Client: My target is the IRS-type PTB domain of human Docking protein 3. What is the site like?

Target sequence: EVGEFPVVVQRTEAATRCQLKGPALLVLGPDAIQLREAKGTQALYSWPYHFLRKFGSDKGVFSFEAGRRCHSGEGLFAFSTPCAPDLCRAVAGAIARQRERLPEL

Starting minibinder, 63 residues: MSEEEREFLRRLRRLIREVRRKKNPSPEEVEEIENKFEDLMTEFGYPVELGFRILHEIFLANQ

The two are predicted to dock like this:
């Protein structure tokens, strides 16, 4: 299911570089996390699940580290939301579906 | 298993062996290693996070 999550962008070096701050909407698509304006439909950034280095949630904050291939450039992005555990679980599921192509080790 | 998958595993095992030899990598060496895992996973269409998970396990084993 597509999820749309109201969030507040937290100050990180990567967010500052991308001029991202304040209220926004995280939208989990089939292949990428999108950040959209809180009001409106314009996508600001998209992070393909394949290019995330790591992700997690802690105390109402969802975060991920974007890899070098992301259009945003690499770095840590963090978002305050009461839905942080749900966001984290949804992203983990999306990445696991990508892993179905990985050969057995 | 496809030829592409076999090539991926061969290169992954080589990279894992390289990392295991480095018991105390400098910050610069860690960055180089991370970039190699990122590049390998991307080249073969696998999520980068899986590569970083493997790398983390190697670092834990080296302690």
């Amino acid at each position: 299911e597509v999820g749309e999550f109201p969030v507040v962008v937290q100050r990180t070096e990567a967010a500052t570089r991308c001029q991202l701050k304040g209220p926004a909407l995280l939208v989990l698509g089939p292949d990428a996390i999108q950040l959209r304006e809180a009001k409106g439909t314009q996508a600001l950034y998209s992070w393909p699940y394949h290019f995330l280095r790591k992700f997690g949630s802690d105390k109402g904050v969802f975060s991920f580290e974007a890899g070098r291939r992301c259009h945003s450039g690499e770095g840590l992005f963090a978002f305050s939301t009461p839905c942080a555990p749900d966001l984290c679980r949804a992203v983990a599921g999306a990445i696991a579906r990508q892993r179905e192509r990985l050969p057995e080790l | 298993m496809s030829e592409e998958e076999r090539e991926f595993l061969r290169r992954l095992r080589r990279l894992i062996r390289e990392v295991r030899r480095k018991k105390n990598p400098s910050p610069e060496e860690v960055e180089e290693i991370e970039n190699k895992f990122e590049d390998l996973m991307t080249e073969f269409g696998y999520p980068v996070e899986l590569g970083f998970r493997i790398l983390h396990e190697i670092f834990l084993a080296n302690q």

Consultant: The site combines a strand edge and its surroundings, His50 to Phe55, a basic loop carrying Arg68 and Arg69, and a partly hydrophobic stretch from Ile95 to Leu105. All structures and binding effects here are computed, and only experiments could confirm them.

Client: What about Phe8Tyr + Asn35Glu + Glu49Ile in the binder? Phe8 touches target Leu102 and Pro103, and Asn35 hydrogen-bonds to target Arg68. Glu49 pairs its backbone with target Leu52 and lies against Arg53 and Phe55.

Consultant: The modelled interface improves, and this becomes the baseline. Ile49 adds target Lys54 and Ile95, while Tyr8 loses Leu102 and Glu35 loses a hydrogen bond to Arg68. A nonpolar residue plausibly suits Phe55 and Ile95, but this variant alone cannot assign credit.

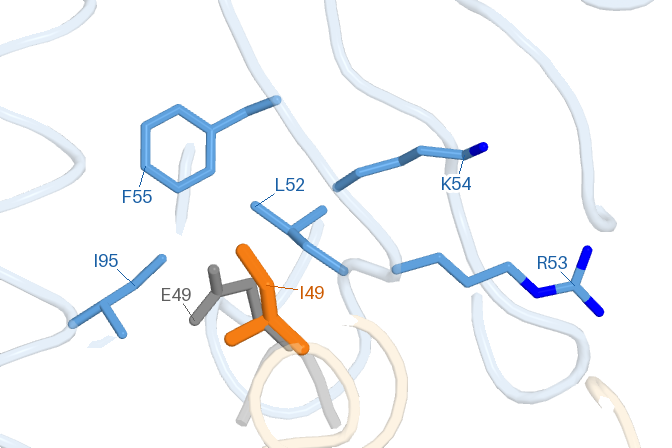
Glu49Ile, with the old side chain gray, the new one orange, and target Leu52, Arg53, Lys54, Phe55 and Ile95 blue. Dashes in these pictures mark polar contacts in a single prediction; the text counts only contacts that most of the models share.

Client: And Gly45Gln? This loop glycine makes a backbone hydrogen bond to target His50.

Consultant: Predicted affinity decreases. The bond survives, but binder Asp39 and Thr42 lose contact with target Arg69. The loop may settle differently, though the local contacts offer no explanation.

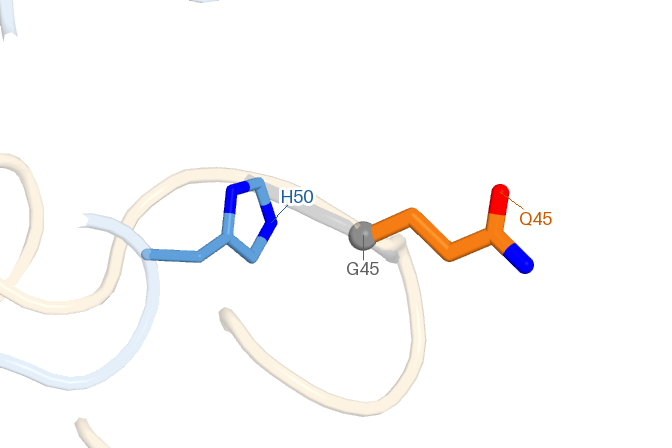
Gly45Gln beside target His50.

Client: How does Glu38Trp + Gly45Glu + Phe52Tyr fare? Glu38, in helix 2, forms salt bridges with target Arg53 and Arg68, Gly45 bonds to target His50, and Phe52 rests on target Arg53.

Consultant: The predicted effect is strongly negative, with no reliable placement of the binder. Trading an acid between two arginines for a bulky ring is a likely cost, although the changes are not separated.

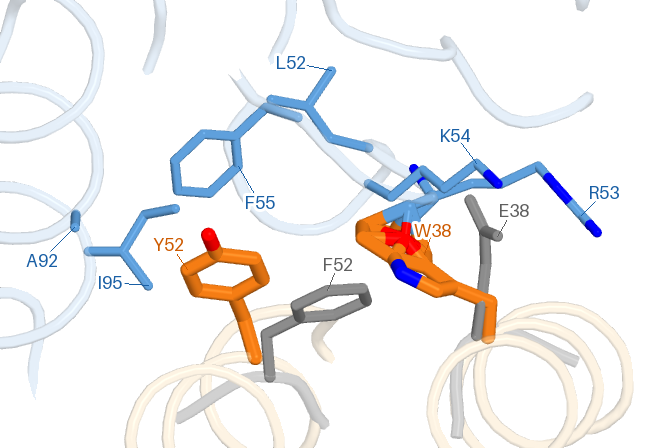
Glu38Trp and Phe52Tyr, with the old binder overlaid on the new pose, near target Leu52 to Phe55, Ala92 and Ile95.

Client: Consider Leu9Tyr + Tyr46Leu + Pro47Gln. On the target, Leu9 touches Leu105, Tyr46 touches Leu102 and Pro103, and Pro47 touches His50.

Consultant: The modelled interface deteriorates sharply, leaving no trustworthy contacts to read. Packing by helix 1 or the shape of the loop could be disturbed, and no single change can be blamed.

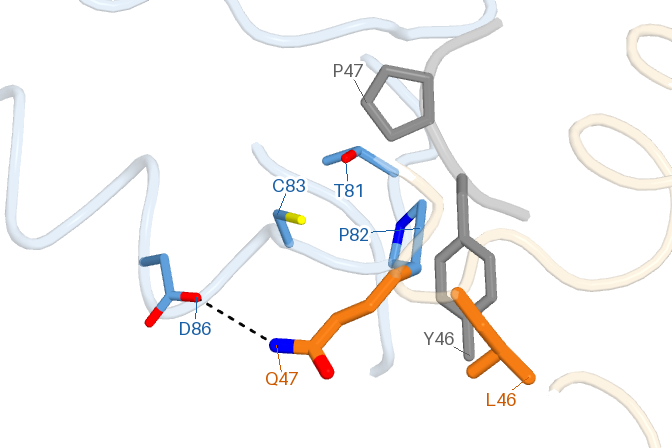
Pro47Gln and Tyr46Leu, with the old binder overlaid on the new pose, near target Thr81, Pro82, Cys83 and Asp86.

Client: What does Pro47Asn do alone? That proline sits just before helix 3, against target His50.

Consultant: It is predicted to be very harmful. Asn47 hydrogen-bonds to target His50, Arg99 and Glu100, but the binder shifts, and its Glu5 and Tyr8 leave target Pro103. Proline's rigidity probably holds the loop in a way that extra hydrogen bonds cannot replace.

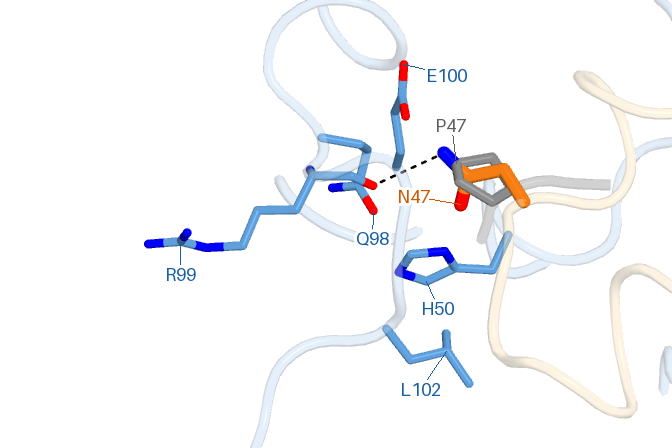
Pro47Asn among target His50, Gln98, Arg99, Glu100 and Leu102.

Client: Suppose Ile49Glu restores the original residue in helix 3. The isoleucine contacts target Arg53, Lys54, Phe55 and Ile95.

Consultant: Predicted affinity decreases. Glu49 keeps the backbone bond to target Leu52 but loses Lys54, and forms no salt bridge despite the basic neighbors. This isolates position 49 and suggests that the surface by Phe55 and Ile95 prefers hydrocarbon to charge.

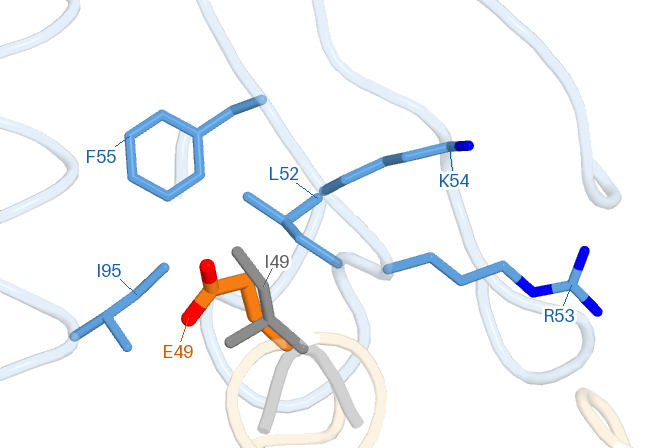
Ile49Glu against target Leu52 to Phe55 and Ile95.

Client: And Tyr8Phe + Thr42Glu + Ile49Glu? Tyr8 meets target Pro103, Thr42 meets target Arg69, and Ile49 covers the target's strand and Ile95.

Consultant: The predicted effect is negative. Glu42 gains salt bridges to target Arg68 and Arg69, Phe8 moves to target Leu102, and Glu49 loses target Lys54 and Ile95. The new charge pairs apparently fail to offset the cost at 49, though their own value is unresolved.

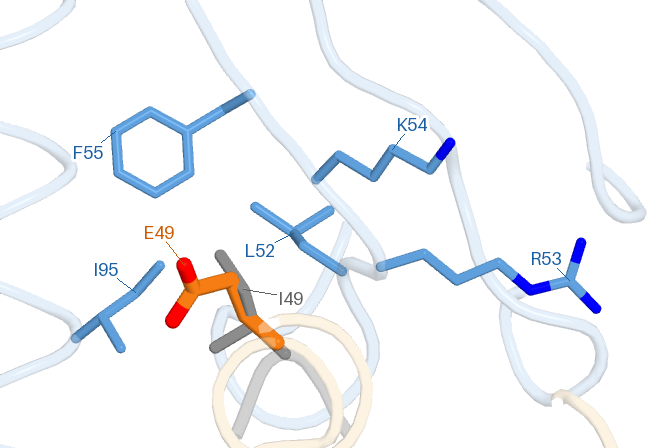
Ile49Glu within this variant, beside target Leu52 to Phe55 and Ile95.

Client: What about reverting with Glu35Asn? This helix 2 glutamate lies against target Arg68 and bonds to it through the backbone.

Consultant: Predicted affinity increases, making this the baseline. Asn35 regains its additional hydrogen bond to Arg68, and binder Glu38 again touches target Gly67. The short, neutral amide seems to fit better than an acid that makes no salt bridge here.

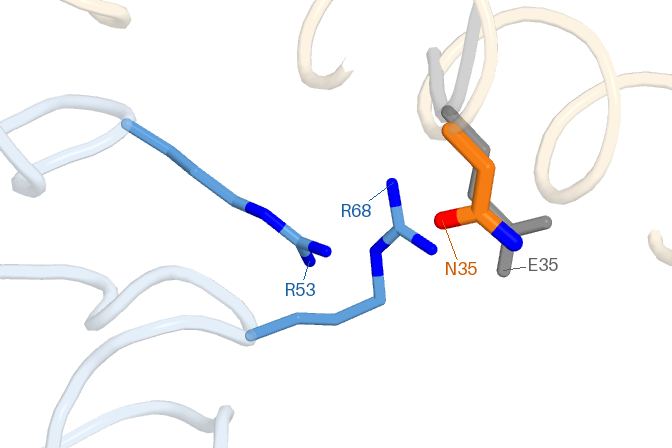
Glu35Asn near target Arg53 and Arg68.

Client: Ile49Val shortens the side chain lying on target Arg53, Lys54, Phe55 and Ile95. What follows?

Consultant: The modelled interface improves slightly, and Val49 joins the baseline. It gives up Lys54 but retains the rest, including the backbone bond, while binder Asp39 recovers a salt bridge with target Arg69. A small, branched, nonpolar residue appears sufficient.

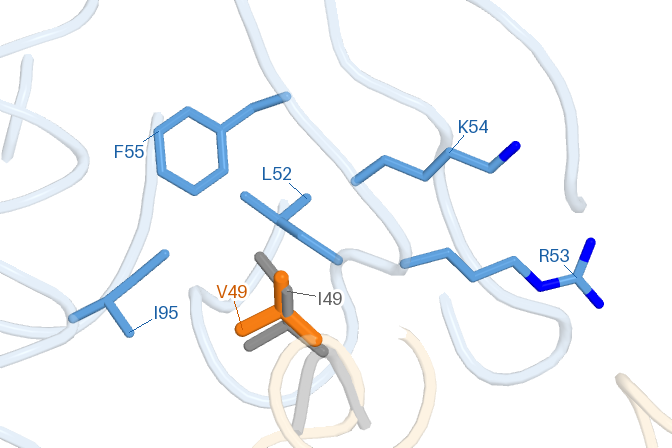
Ile49Val against target Leu52 to Phe55 and Ile95.

Client: How about Pro47Arg, at the loop's contact with target His50?

Consultant: Predicted affinity decreases steeply, and the binder has no dependable docked position. As with asparagine, losing proline's backbone constraint is a plausible cause.

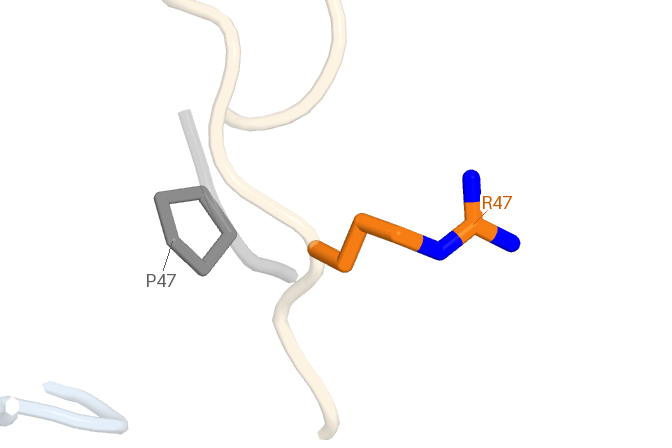
Pro47Arg, with the old binder overlaid on the new pose.

Client: What happens with Leu50Val? This helix 3 leucine leans on target Leu102.

Consultant: It is predicted to be harmless but brings no gain, so the baseline keeps leucine. Val50 leaves Leu102 and only grazes target Arg99. Helix 1 loses contacts with target Pro103, while binder Tyr8 and Tyr46 reach target Leu105, so the losses and gains may roughly cancel.

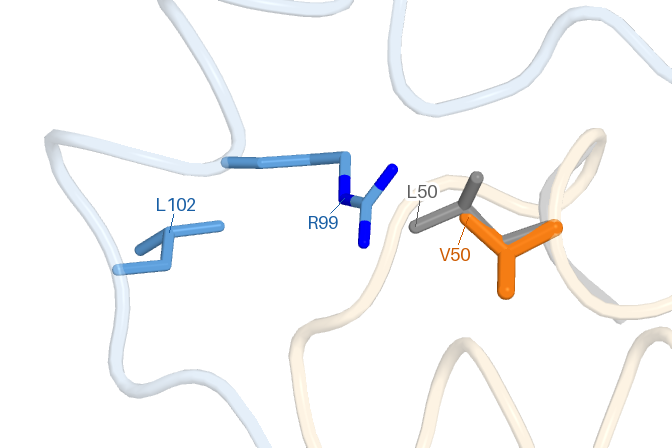
Leu50Val near target Arg99 and Leu102.

Client: And Val48Pro? Val48 begins helix 3, bonds backbone to backbone with target His50, and nestles against Phe51, Leu52 and Arg53.

Consultant: This is predicted to be severely harmful, and no convincing complex emerges. Proline lacks an amide hydrogen, so it may break the bond to His50 or distort the start of the helix.

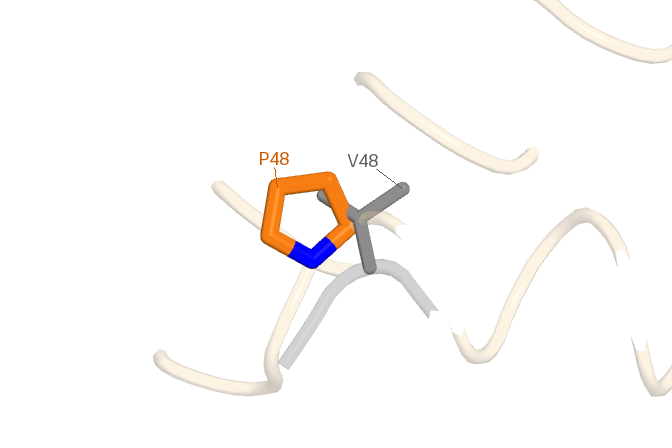
Val48Pro, with the old binder overlaid on the new pose.

Client: Take Asn35Asp + Glu38Tyr + Val49Glu. Asn35 hydrogen-bonds to target Arg68, Glu38 pairs with target Arg53 and Arg68, and Val49 sits on target Arg53, Phe55 and Ile95.

Consultant: The modelled interface deteriorates greatly, and the binder's placement becomes uncertain. Removing the acid at 38 and returning charge to 49 could weaken two anchors at once, but each change's share is unknown.

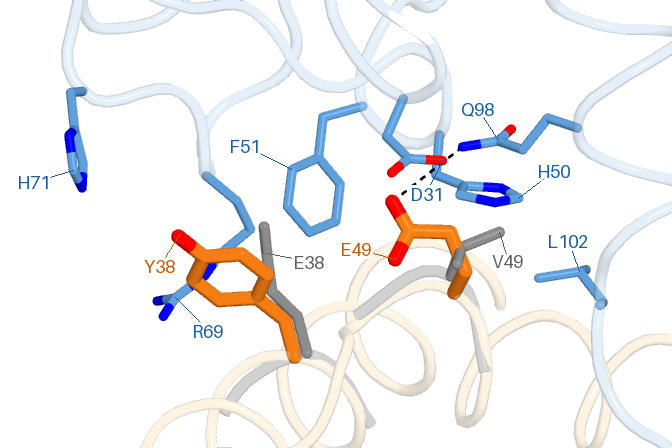
Val49Glu and Glu38Tyr, with the old binder overlaid on the new pose, near target residues including His50, Phe51, Arg69 and Leu102.

Client: What of Gly45Gln + Val48Leu + Leu50Phe? Gly45 and Val48 both bond to target His50, Val48 also touches target Phe51 to Arg53, and Leu50 meets target Leu102.

Consultant: Predicted affinity is essentially unchanged, and the baseline stands. Both backbone bonds persist, Leu48 keeps valine's contacts, and Phe50 adds target Ile95. Since Gly45Gln alone is unfavorable on an earlier baseline, the larger nonpolar residues may be compensating for it.

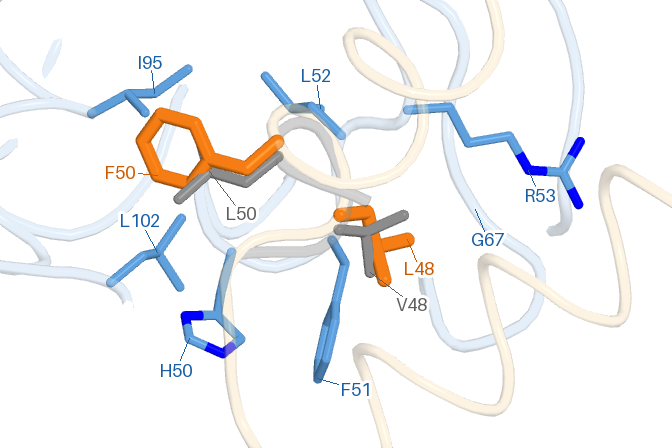
Val48Leu and Leu50Phe among target His50 to Arg53, Gly67, Ile95 and Leu102.

Client: And Tyr8Phe by itself? The tyrosine, in helix 1, rests on target Pro103.

Consultant: The predicted effect is neutral, so Tyr8 stays. Phe8 touches both target Leu102 and Pro103, which suggests that the ring does the packing and the hydroxyl matters little.

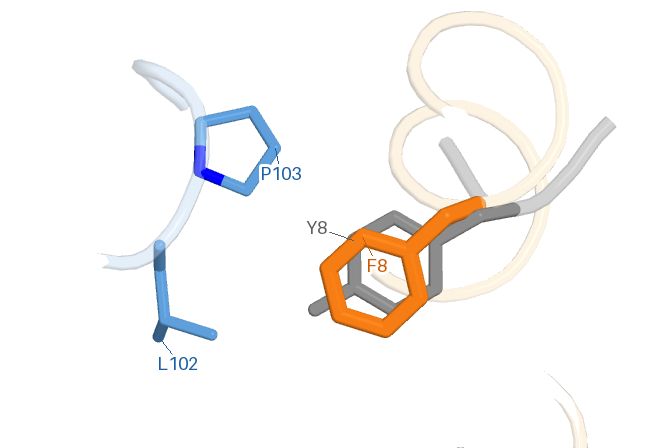
Tyr8Phe beside target Leu102 and Pro103.

Client: How does Asn35Asp fare alone? The asparagine lies against target Arg68 and hydrogen-bonds to it.

Consultant: The modelled interface deteriorates. Asp35 forms salt bridges with target Arg53 and Arg68, but it sits near the negative charge of target Glu74, and binder Glu38 loses its own bridge to Arg68. Another acid probably crowds this spot with like charge, which would also fit glutamate's result here.

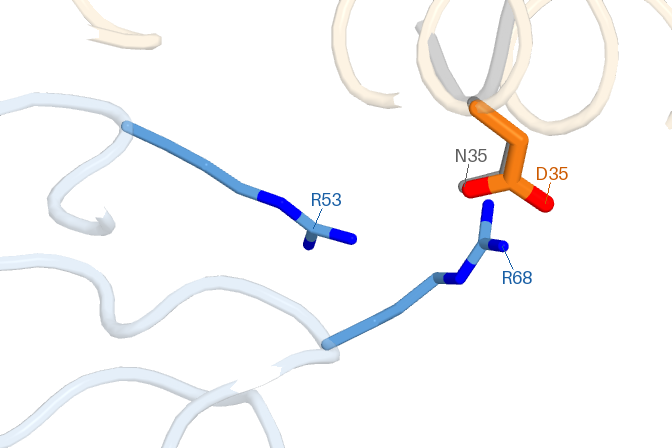
Asn35Asp near target Arg53 and Arg68.

Client: Which design comes out best overall?

Consultant: The baseline established by Ile49Val, which differs from the start by Phe8Tyr + Glu49Val. Its modelled interface is far better than the starting one and is predicted with confidence.

Final sequence: MSEEEREYLRRLRRLIREVRRKKNPSPEEVEEIENKFEDLMTEFGYPVVLGFRILHEIFLANQ

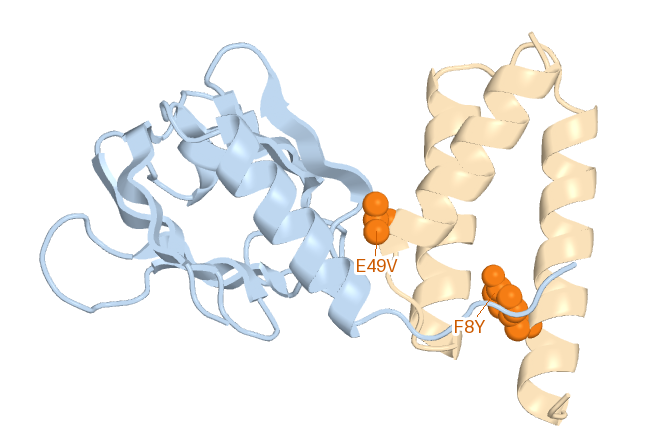
The whole final complex, with the target pale blue, the binder pale orange, and the changed side chains, Tyr8 and Val49, as orange spheres.

Client: So what does this target want from a binder?

Consultant: The predictions favor backbone hydrogen bonds from binder positions 48 and 49 to target His50 and Leu52, supported by nonpolar side chains. The clearest preference is at 49, where valine or isoleucine covers target Phe55 and Ile95. In the preceding loop, they favor proline at 47 and, less firmly, glycine at 45.

Facing the target's arginines, they favor neutral Asn35 alongside the salt bridges of Glu38 and Asp39, although neither acid is changed on its own. Binder Tyr8, Leu9 and Tyr46 cover the target's Leu102 to Leu105 stretch. Position 8 accepts either tyrosine or phenylalanine, and 50 tolerates nonpolar residues of different sizes.

They argue against an acid at 35 or 49, proline at 48, replacing Pro47, and probably an aromatic ring at 38. Extra hydrogen bonds or salt bridges bring no predicted gain in the variants where they come at the expense of existing contacts.